Immunity protein Imm1 from Actinokineospora iranica presented a binder with a mixed chemical problem. The site combined strands bearing aliphatic, aromatic and polar side chains with loops that offered charges and exposed backbone. A small helical protein had to cover the greasy parts without stranding polar groups away from water.

Target sequence, possibly one domain of the protein: MTTIKAFYREDGPDEGVTISTDAEAAALLGRVHADSVAFDCPLLVQMYVEGESPRATPEFGVGVDGDHGVLSYSGRGWKGLWASHNGADDDGDSIEYYYMGNGTPFPANCRIPYDDLVKAVQEFLLDGDRPASVTWQKIT

Starting minibinder, 65 residues: SEKKRKKIAKELAKVLKKAIEEGKIPEDVSQLGAADYLKEEFPDFREEYGGEQFKLIFSALLELN

Computed backbone of the complex, before any changes:
Amino acid sequence: MTTIKAFYREDGPDEGVTISTDAEAAALLGRVHADSVAFDCPLLVQMYVEGESPRATPEFGVGVDGDHGVLSYSGRGWKGLWASHNGADDDGDSIEYYYMGNGTPFPANCRIPYDDLVKAVQEFLLDGDRPASVTWQKIT
Amino acid sequence: SEKKRKKIAKELAKVLKKAIEEGKIPEDVSQLGAADYLKEEFPDFREEYGGEQFKLIFSALLELN
């Protein structure tokens, strides 16, 4: 079991939000969901493994947009940039998810159910590896 | 602009590729790791790009891979 450091709000703690339990992971995503609804805006959370240096820790991105969202992963033996995949073909469409007011586009076929985001964060909490429950595609 | 951002991302990707070839960062570097290297190599990077630095790193990794 690792400890996650999570960042998504400019007015949040400088050291990030600490997540150490499955319940805390679910609670954080619940707050992000509420903020996304209140702001009418897809939001992106960046997650890292506490205690690992910037060049050793993976970057795990969690985008929340209502009852769906997206995931991204880089590092920890996975070359390149990876995102969730829902099985649909790439239609060239994208949705922007905002981290600290800056949008990042994700292909529309990255969208997966909200409950799958929660499960993935809880899997990431175990060991910091790329969540195995997710179908991943390499973004190019 | 998006065209300008994409051009900058291509240049950043060349820097990252060279760093990988020189063994300064791993081939499987994360977005955070890439950003950390670029900030070390270019001290003005964060100030020059500000809040857009995240999107630029994302784009640079796409160009690299």

The binder met the target through its second and third helices and adjoining loops. All structures and binding outcomes here were computational estimates, and none was measured. Each variant was built from, and compared with, the best design so far.

## Variant 1: S30A

S30A was predicted to weaken binding. Binder Ser30, in the loop before helix 2, had hydrogen-bonded to the backbone of target Thr57 and rested against Pro58 and Ser74. Alanine lacks the hydroxyl, which may have steadied this loop, and the variant could not be placed reliably on the target.

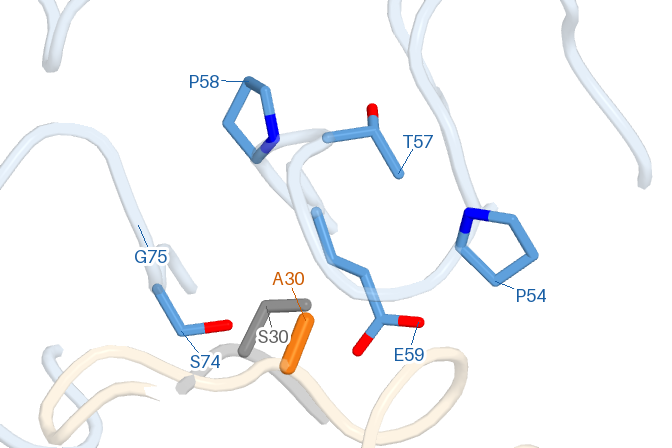
S30A near target Thr57, Pro58 and Ser74, with the old side chain gray, the new one orange and target residues blue. Only one of the repeated predictions is pictured each time, with dashes for its possible hydrogen bonds; the text goes by what most predictions agree on, which may be fewer bonds.

## Variant 2: G33Q

G33Q was predicted to impair binding severely. Binder Gly33, in helix 2, had made a backbone-to-backbone hydrogen bond with target Pro54. Such a close approach probably left little room for a glutamine side chain, and no dependable binding arrangement emerged.

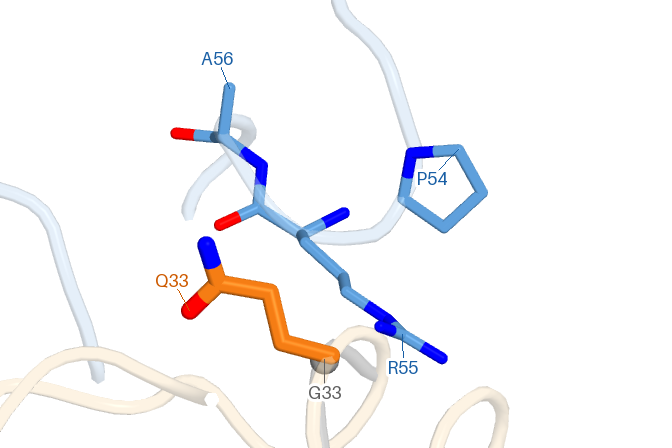
G33Q, overlaid on the earlier design's pose, near target Pro54, Arg55 and Ala56.

## Variant 3: L32E/F54Y

The pair L32E/F54Y was expected to hurt badly. Binder Leu32, in helix 2, had nestled against target Tyr48 and Pro54, with its backbone bonded to Glu59. Binder Phe54, in helix 3, had covered target Leu44, Gln46, Tyr99 and Thr104. Both substitutions added polarity to packed positions, and the uncertain complex could not show which mattered more.

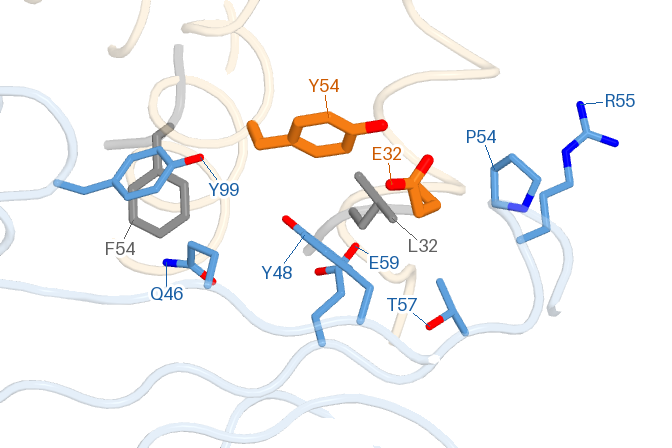
L32E/F54Y among target Gln46, Tyr48, Pro54, Glu59 and Tyr99.

## Variant 4: Y37F/F54Y

Y37F/F54Y was predicted to be harmless. In helix 2, binder Phe37 lay against target Arg55 just as the tyrosine had, suggesting that the ring sufficed. Binder Tyr54 lost contact with target Tyr99 but retained Leu44, Gln46 and Thr104, and formed a hydrogen bond to Gln46. This tolerance made L32E the likelier cause of the previous result. With no gain, the starting design remained the best so far.

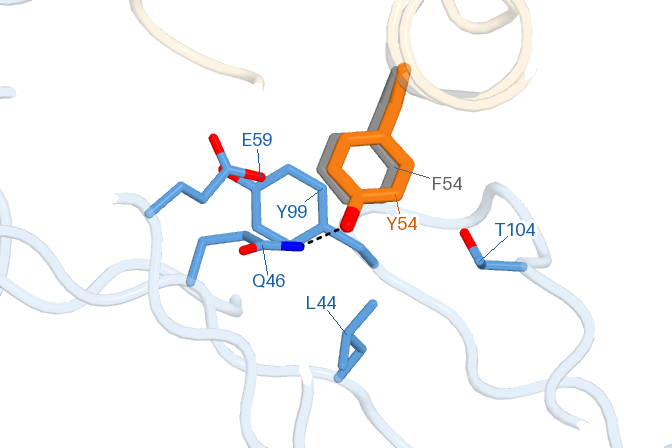
F54Y beside target Leu44, Gln46, Tyr99 and Thr104.

## Variant 5: L32E/D36R

For L32E/D36R, the prediction was much weaker binding. Glutamate again replaced the binder's Leu32, putting a charge by a hydrophobic patch and near target Glu59. Binder Asp36, in helix 2, had touched target Pro54 and formed a salt bridge with Arg55, so arginine would set like charges together. Either could explain why no convincing complex formed.

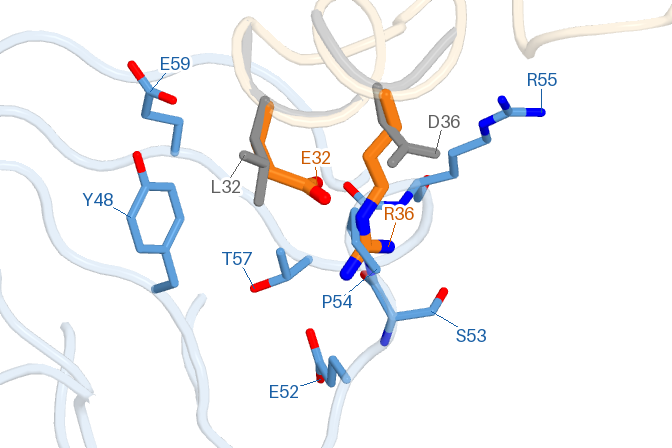
L32E/D36R, overlaid on the earlier pose, near target Tyr48, Pro54, Arg55 and Glu59.

## Variant 6: S30E/L62Q

S30E/L62Q was predicted to be very harmful. Glutamate was longer than binder Ser30 and could not donate its hydrogen bond to the target's Thr57 backbone. Glutamine brought a polar amide to helix 3, where binder Leu62 had met target Leu81, Ile139 and Thr140. The binder's placement became uncertain, and the two effects could not be separated.

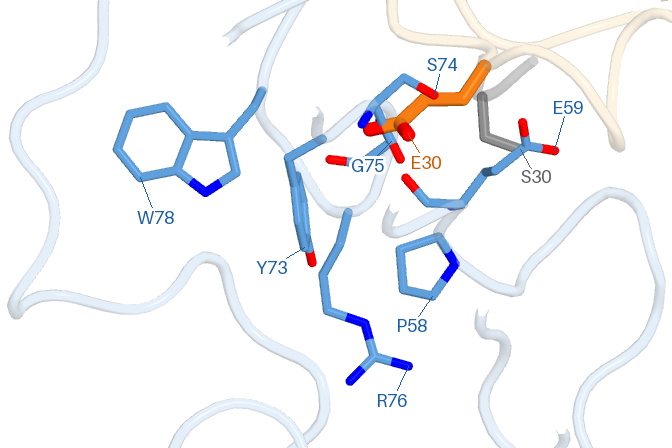
S30E, overlaid on the earlier pose, near target Pro58, Glu59, Ser74 and Gly75.

## Variant 7: F58Y

F58Y was predicted to improve binding greatly. Binder Phe58, in helix 3, had sat against target Leu81 and Thr104. Tyrosine kept these contacts and also reached Phe106, while the backbone of binder Gly51 lost its hydrogen bond to target Asn102. The slightly longer side chain probably filled this surface better while preserving the aromatic ring. F58Y was carried forward in the new best design so far.

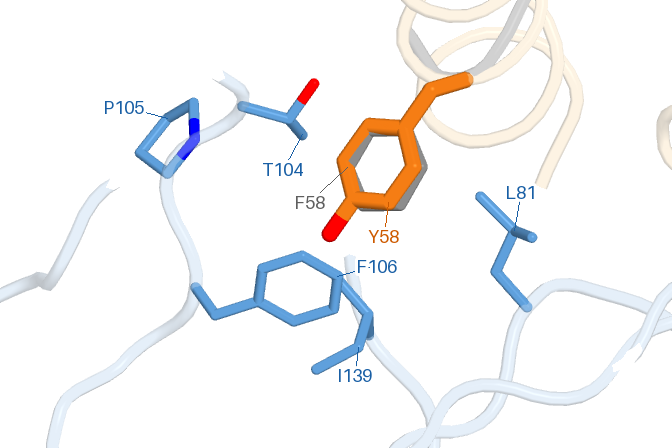
F58Y beside target Leu81, Thr104, Pro105 and Phe106.

## Variant 8: F54Y/K55R

F54Y/K55R was expected to make little difference. Binder Tyr54 kept the phenylalanine's neighbors. Next along helix 3, binder Arg55 preserved the lysine's hydrogen bond to the backbone of target Gly103, adding contact with Pro105 and a salt bridge to Glu96. Binder Gly51 regained its bond to target Asn102, and binder Tyr58 traded the target's Phe106 for a bond to its Pro105 backbone. The extra polar contacts brought no net benefit, perhaps because water competes well for such groups.

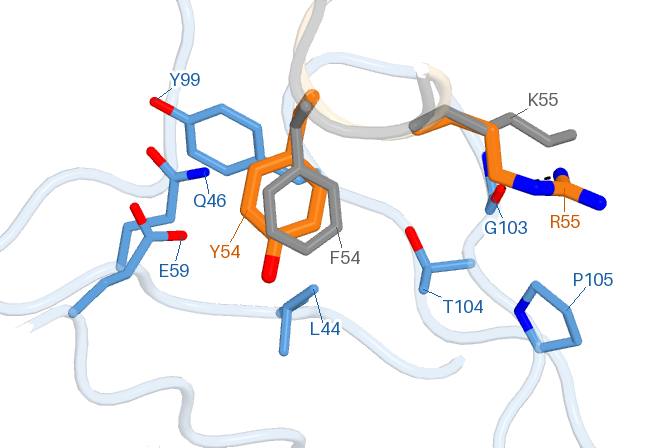
F54Y/K55R near target Leu44, Gln46, Tyr99, Gly103 and Pro105.

## Variant 9: K55R

On its own, K55R was predicted to leave binding about the same. The binder's arginine still bonded to the backbone of target Gly103 and now also brushed Thr104 and Pro105, while binder Tyr58 again bonded to the target's Pro105 backbone. Either long, basic side chain apparently served as the donor, and lysine stayed in the best design so far.

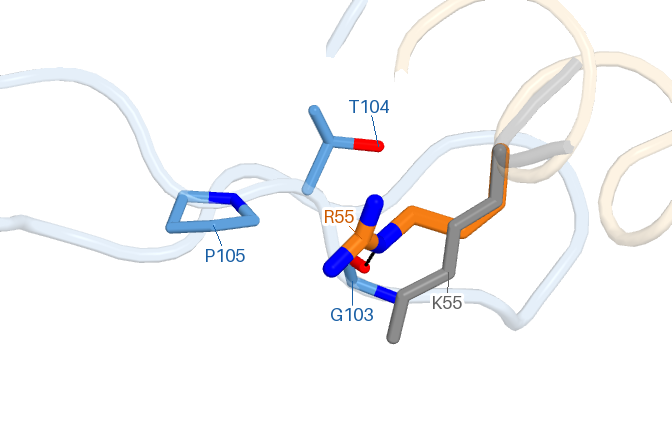
K55R beside target Gly103, Thr104 and Pro105.

## Variant 10: E40L/Y58E

E40L/Y58E was predicted to weaken binding sharply. Leucine could not reproduce the salt bridge from binder Glu40, in helix 2, to target Arg55. Glutamate replaced the binder's Tyr58 ring with a charge facing target Leu81, Thr104 and Phe106. Both changes were plausibly costly, but the model found no trustworthy pose in which to distinguish them.

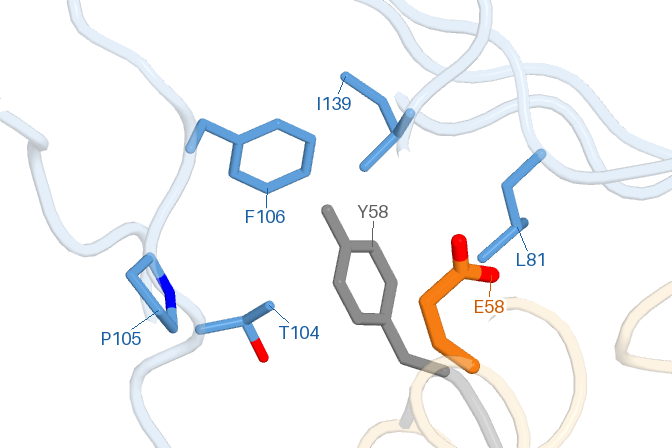
Y58E, overlaid on the earlier pose, near target Leu81, Thr104, Phe106 and Ile139.

## Variant 11: Q31P/K55R

Q31P/K55R was predicted to strengthen binding. Binder Gln31, at the start of helix 2, had touched target Glu59 and Leu81 and bonded through its backbone to Ser74. Proline retained only the Glu59 contact, and binder Arg55 kept only its bond to the target's Gly103 backbone. The preceding binder loop changed its grip: Ser30 let go of the target, while Glu27 gained packing and a salt bridge with target Lys79 and a backbone bond with Gly80.

Since K55R alone had been neutral, proline probably drove the gain, although it was never tested singly. Its rigid ring suits the first turn of a helix and may have organized the neighboring loop. Both substitutions entered the best design so far.

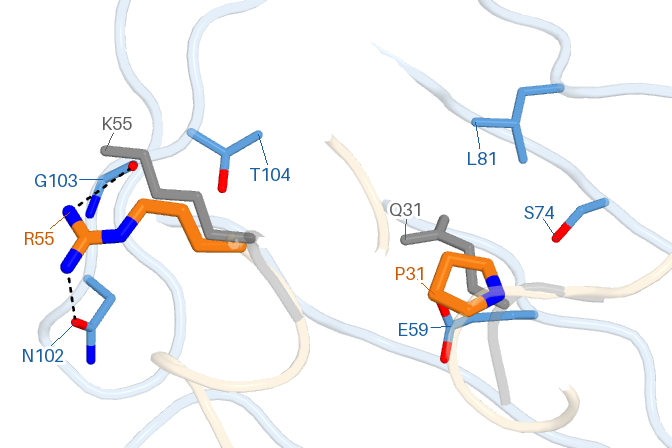
Q31P/K55R near target Glu59, Ser74, Leu81 and Gly103.

## Variant 12: D36E

D36E was predicted to be neutral. Binder Glu36 stayed against target Pro54 and Arg55 but lost the salt bridge and backbone hydrogen bond that aspartate had made with Arg55. That particular pairing therefore seemed dispensable, at least with the negative charge preserved. Aspartate was kept.

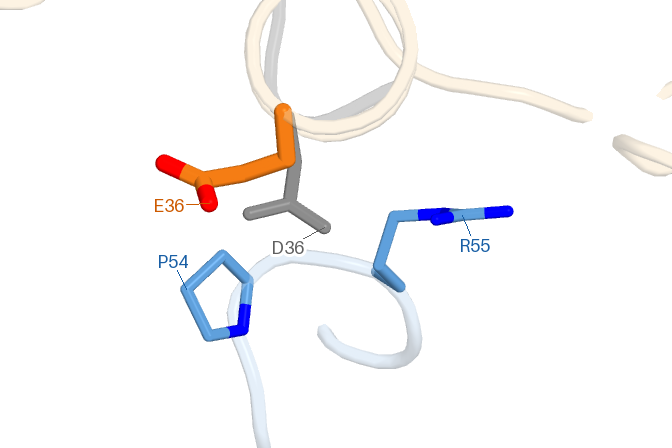
D36E beside target Pro54 and Arg55.

## Variant 13: S59E

S59E was expected to hurt considerably. Neither serine nor glutamate at this helix 3 position contacted the target consistently. Elsewhere, binder Glu27, Asp36 and Tyr49 lost hydrogen bonds to target Gly80, Arg55 and Glu59, respectively, while binder Pro31 and Asn65 gained contacts with target Leu81 and Gly80. The effect was presumably indirect, and the contacts did not explain its size.

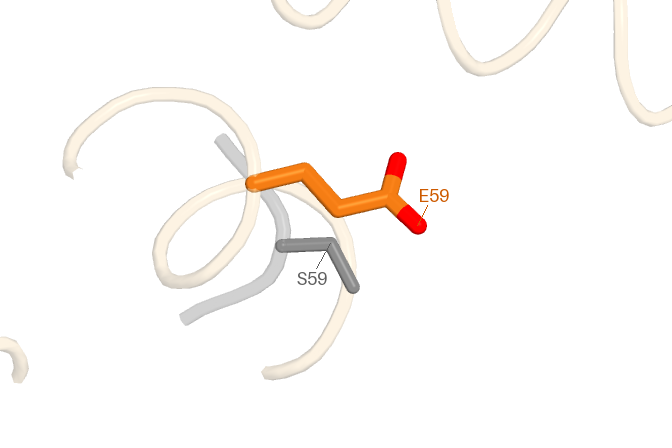
S59E, with no target residue close enough to be drawn.

## Variant 14: L62E

L62E was predicted to impair binding strongly. Binder Leu62 had leaned on target Leu81 and Ile139, and with glutamate there was no longer a well-defined complex. A carboxylate pressed against aliphatic groups would lose water without gaining a partner. This single substitution supported a hydrophobic role for the position, consistent with S30E/L62Q.

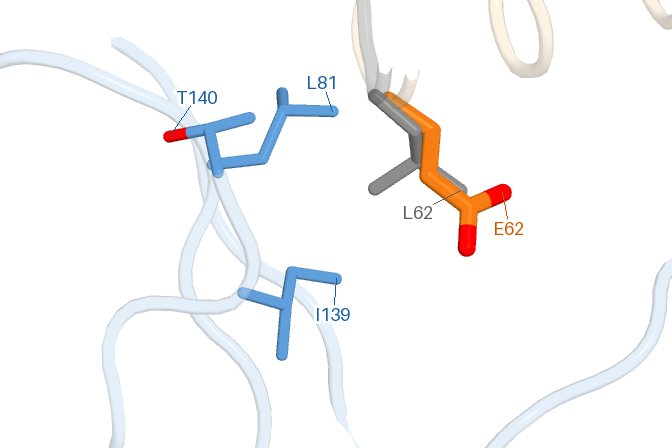
L62E, overlaid on the earlier pose, near target Leu81, Ile139 and Thr140.

## Variant 15: K24F/D28N

K24F/D28N was predicted to be harmful. Both lay in the binder loop before helix 2, where residue 24 only grazed target Arg55 before and after. Binder Asp28 had bonded to the backbone of target Gly75, Arg76 and Gly77, whereas asparagine lost its hold on Gly77. A carboxylate may suit this run of backbone amides better, but K24F could also have contributed. Further away, binder Tyr49 exchanged target Glu59 for Phe7, Tyr48 and Tyr99, binder Tyr58 lost target Phe106, and binder Asp36 lost its backbone bond to target Arg55.

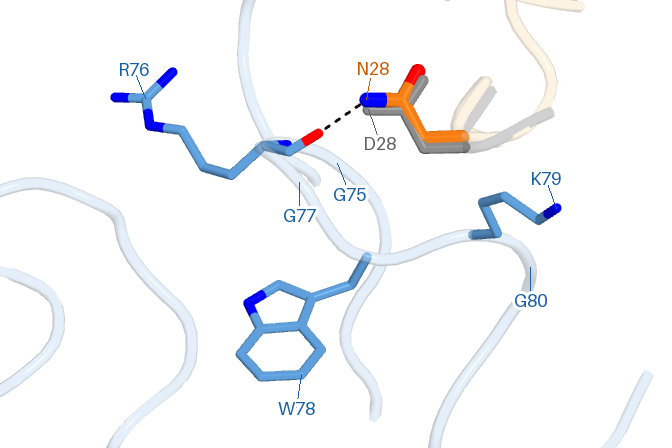
D28N beside the target loop containing Gly75, Arg76 and Gly77.

## Variant 16: I25L/D36E

No appreciable change in binding was predicted for I25L/D36E. Binder Ile25, in the same loop, had made no lasting target contact, and leucine only just reached target Arg55. Binder Glu36 again touched that arginine without bonding to it, while the backbone of binder Lys24 gained a hydrogen bond to it. The target's flexible arginine seemed able to accept different partners.

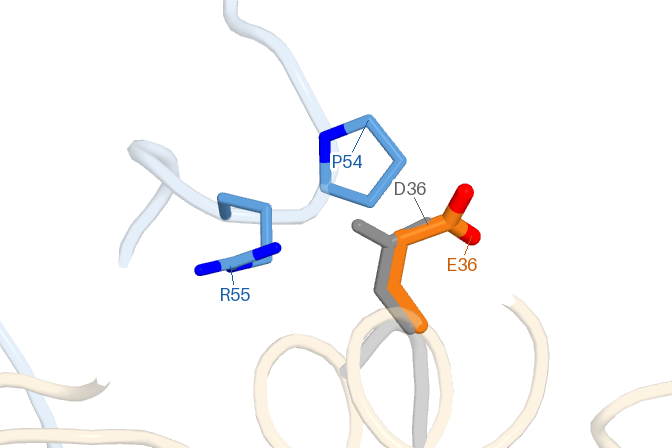
D36E, from the I25L/D36E variant, beside target Pro54 and Arg55.

## Variant 17: D36E/L61Q

D36E/L61Q was expected to neither help nor hurt. Binder Glu36 behaved as before. In helix 3, binder Gln61 maintained the leucine's contact with target Leu81, although neighboring binder Leu62 lost its own. Position 61 may lie near the rim of the interface, where an amide can remain hydrated.

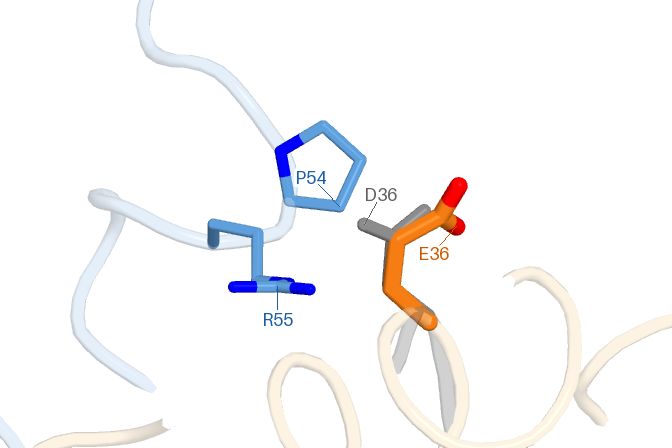
D36E, from the D36E/L61Q variant, beside target Pro54 and Arg55.

## Variant 18: L32F/E40Y

L32F/E40Y was predicted to weaken binding substantially. Binder Phe32 still met target Tyr48 and Pro54 and reached Thr57, but lost the backbone bond to Glu59. Binder Tyr40 made no persistent contact, forfeiting the salt bridge to target Arg55. Binder Asp36 also lost its packing and backbone bond with that arginine, and binder Glu27 its bond to target Gly80. Excess bulk, lost charge or both could have unseated helix 2.

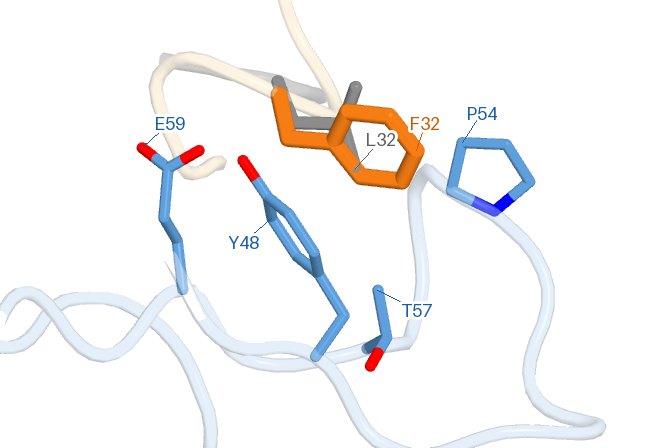
L32F among target Tyr48, Pro54, Thr57 and Glu59.

## What the target asked of a binder

The best design overall was variant 11, carrying Q31P/K55R/F58Y. It was predicted to bind far better than the starting design, with a confidently modelled interface.

Its sequence: SEKKRKKIAKELAKVLKKAIEEGKIPEDVSPLGAADYLKEEFPDFREEYGGEQFRLIYSALLELN

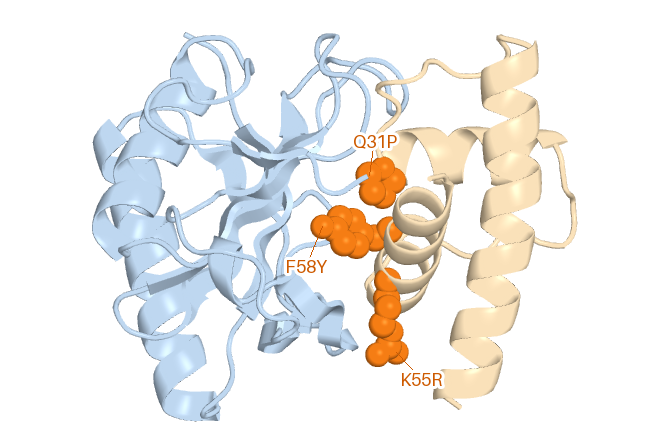
The whole final complex, with the target pale blue, the binder pale orange and the side chains that differ from the start as orange spheres.

The predictions favored an aromatic and aliphatic face on binder helix 3. Tyrosine at 58, against target Leu81, Thr104, Phe106 and Ile139, gave the clearest gain. Leucine suited 62, and either phenylalanine or tyrosine suited 54, over target Leu44 and Gln46. Position 55 accepted lysine or arginine as a donor to the target's Gly103 backbone, and 61 tolerated glutamine.

In binder helix 2, they favored proline at 31, leucine at 32 against target Tyr48 and Pro54, and glycine at 33. Acids at 36 and 40 flanked an aromatic residue at 37, all facing target Arg55. In the preceding loop, binder Glu27 and Asp28 engaged the target stretch from Gly75 to Gly80, and serine was preferred to alanine at 30, at least before proline arrived.

Single substitutions argued against a bulky side chain at binder position 33 and against glutamate at 62 or 59, even though 59 made no steady target contact. Paired substitutions warned, less conclusively, against charge or extra bulk at 32, glutamate at 30 or 58, and giving up the acids at 28, 36 or 40.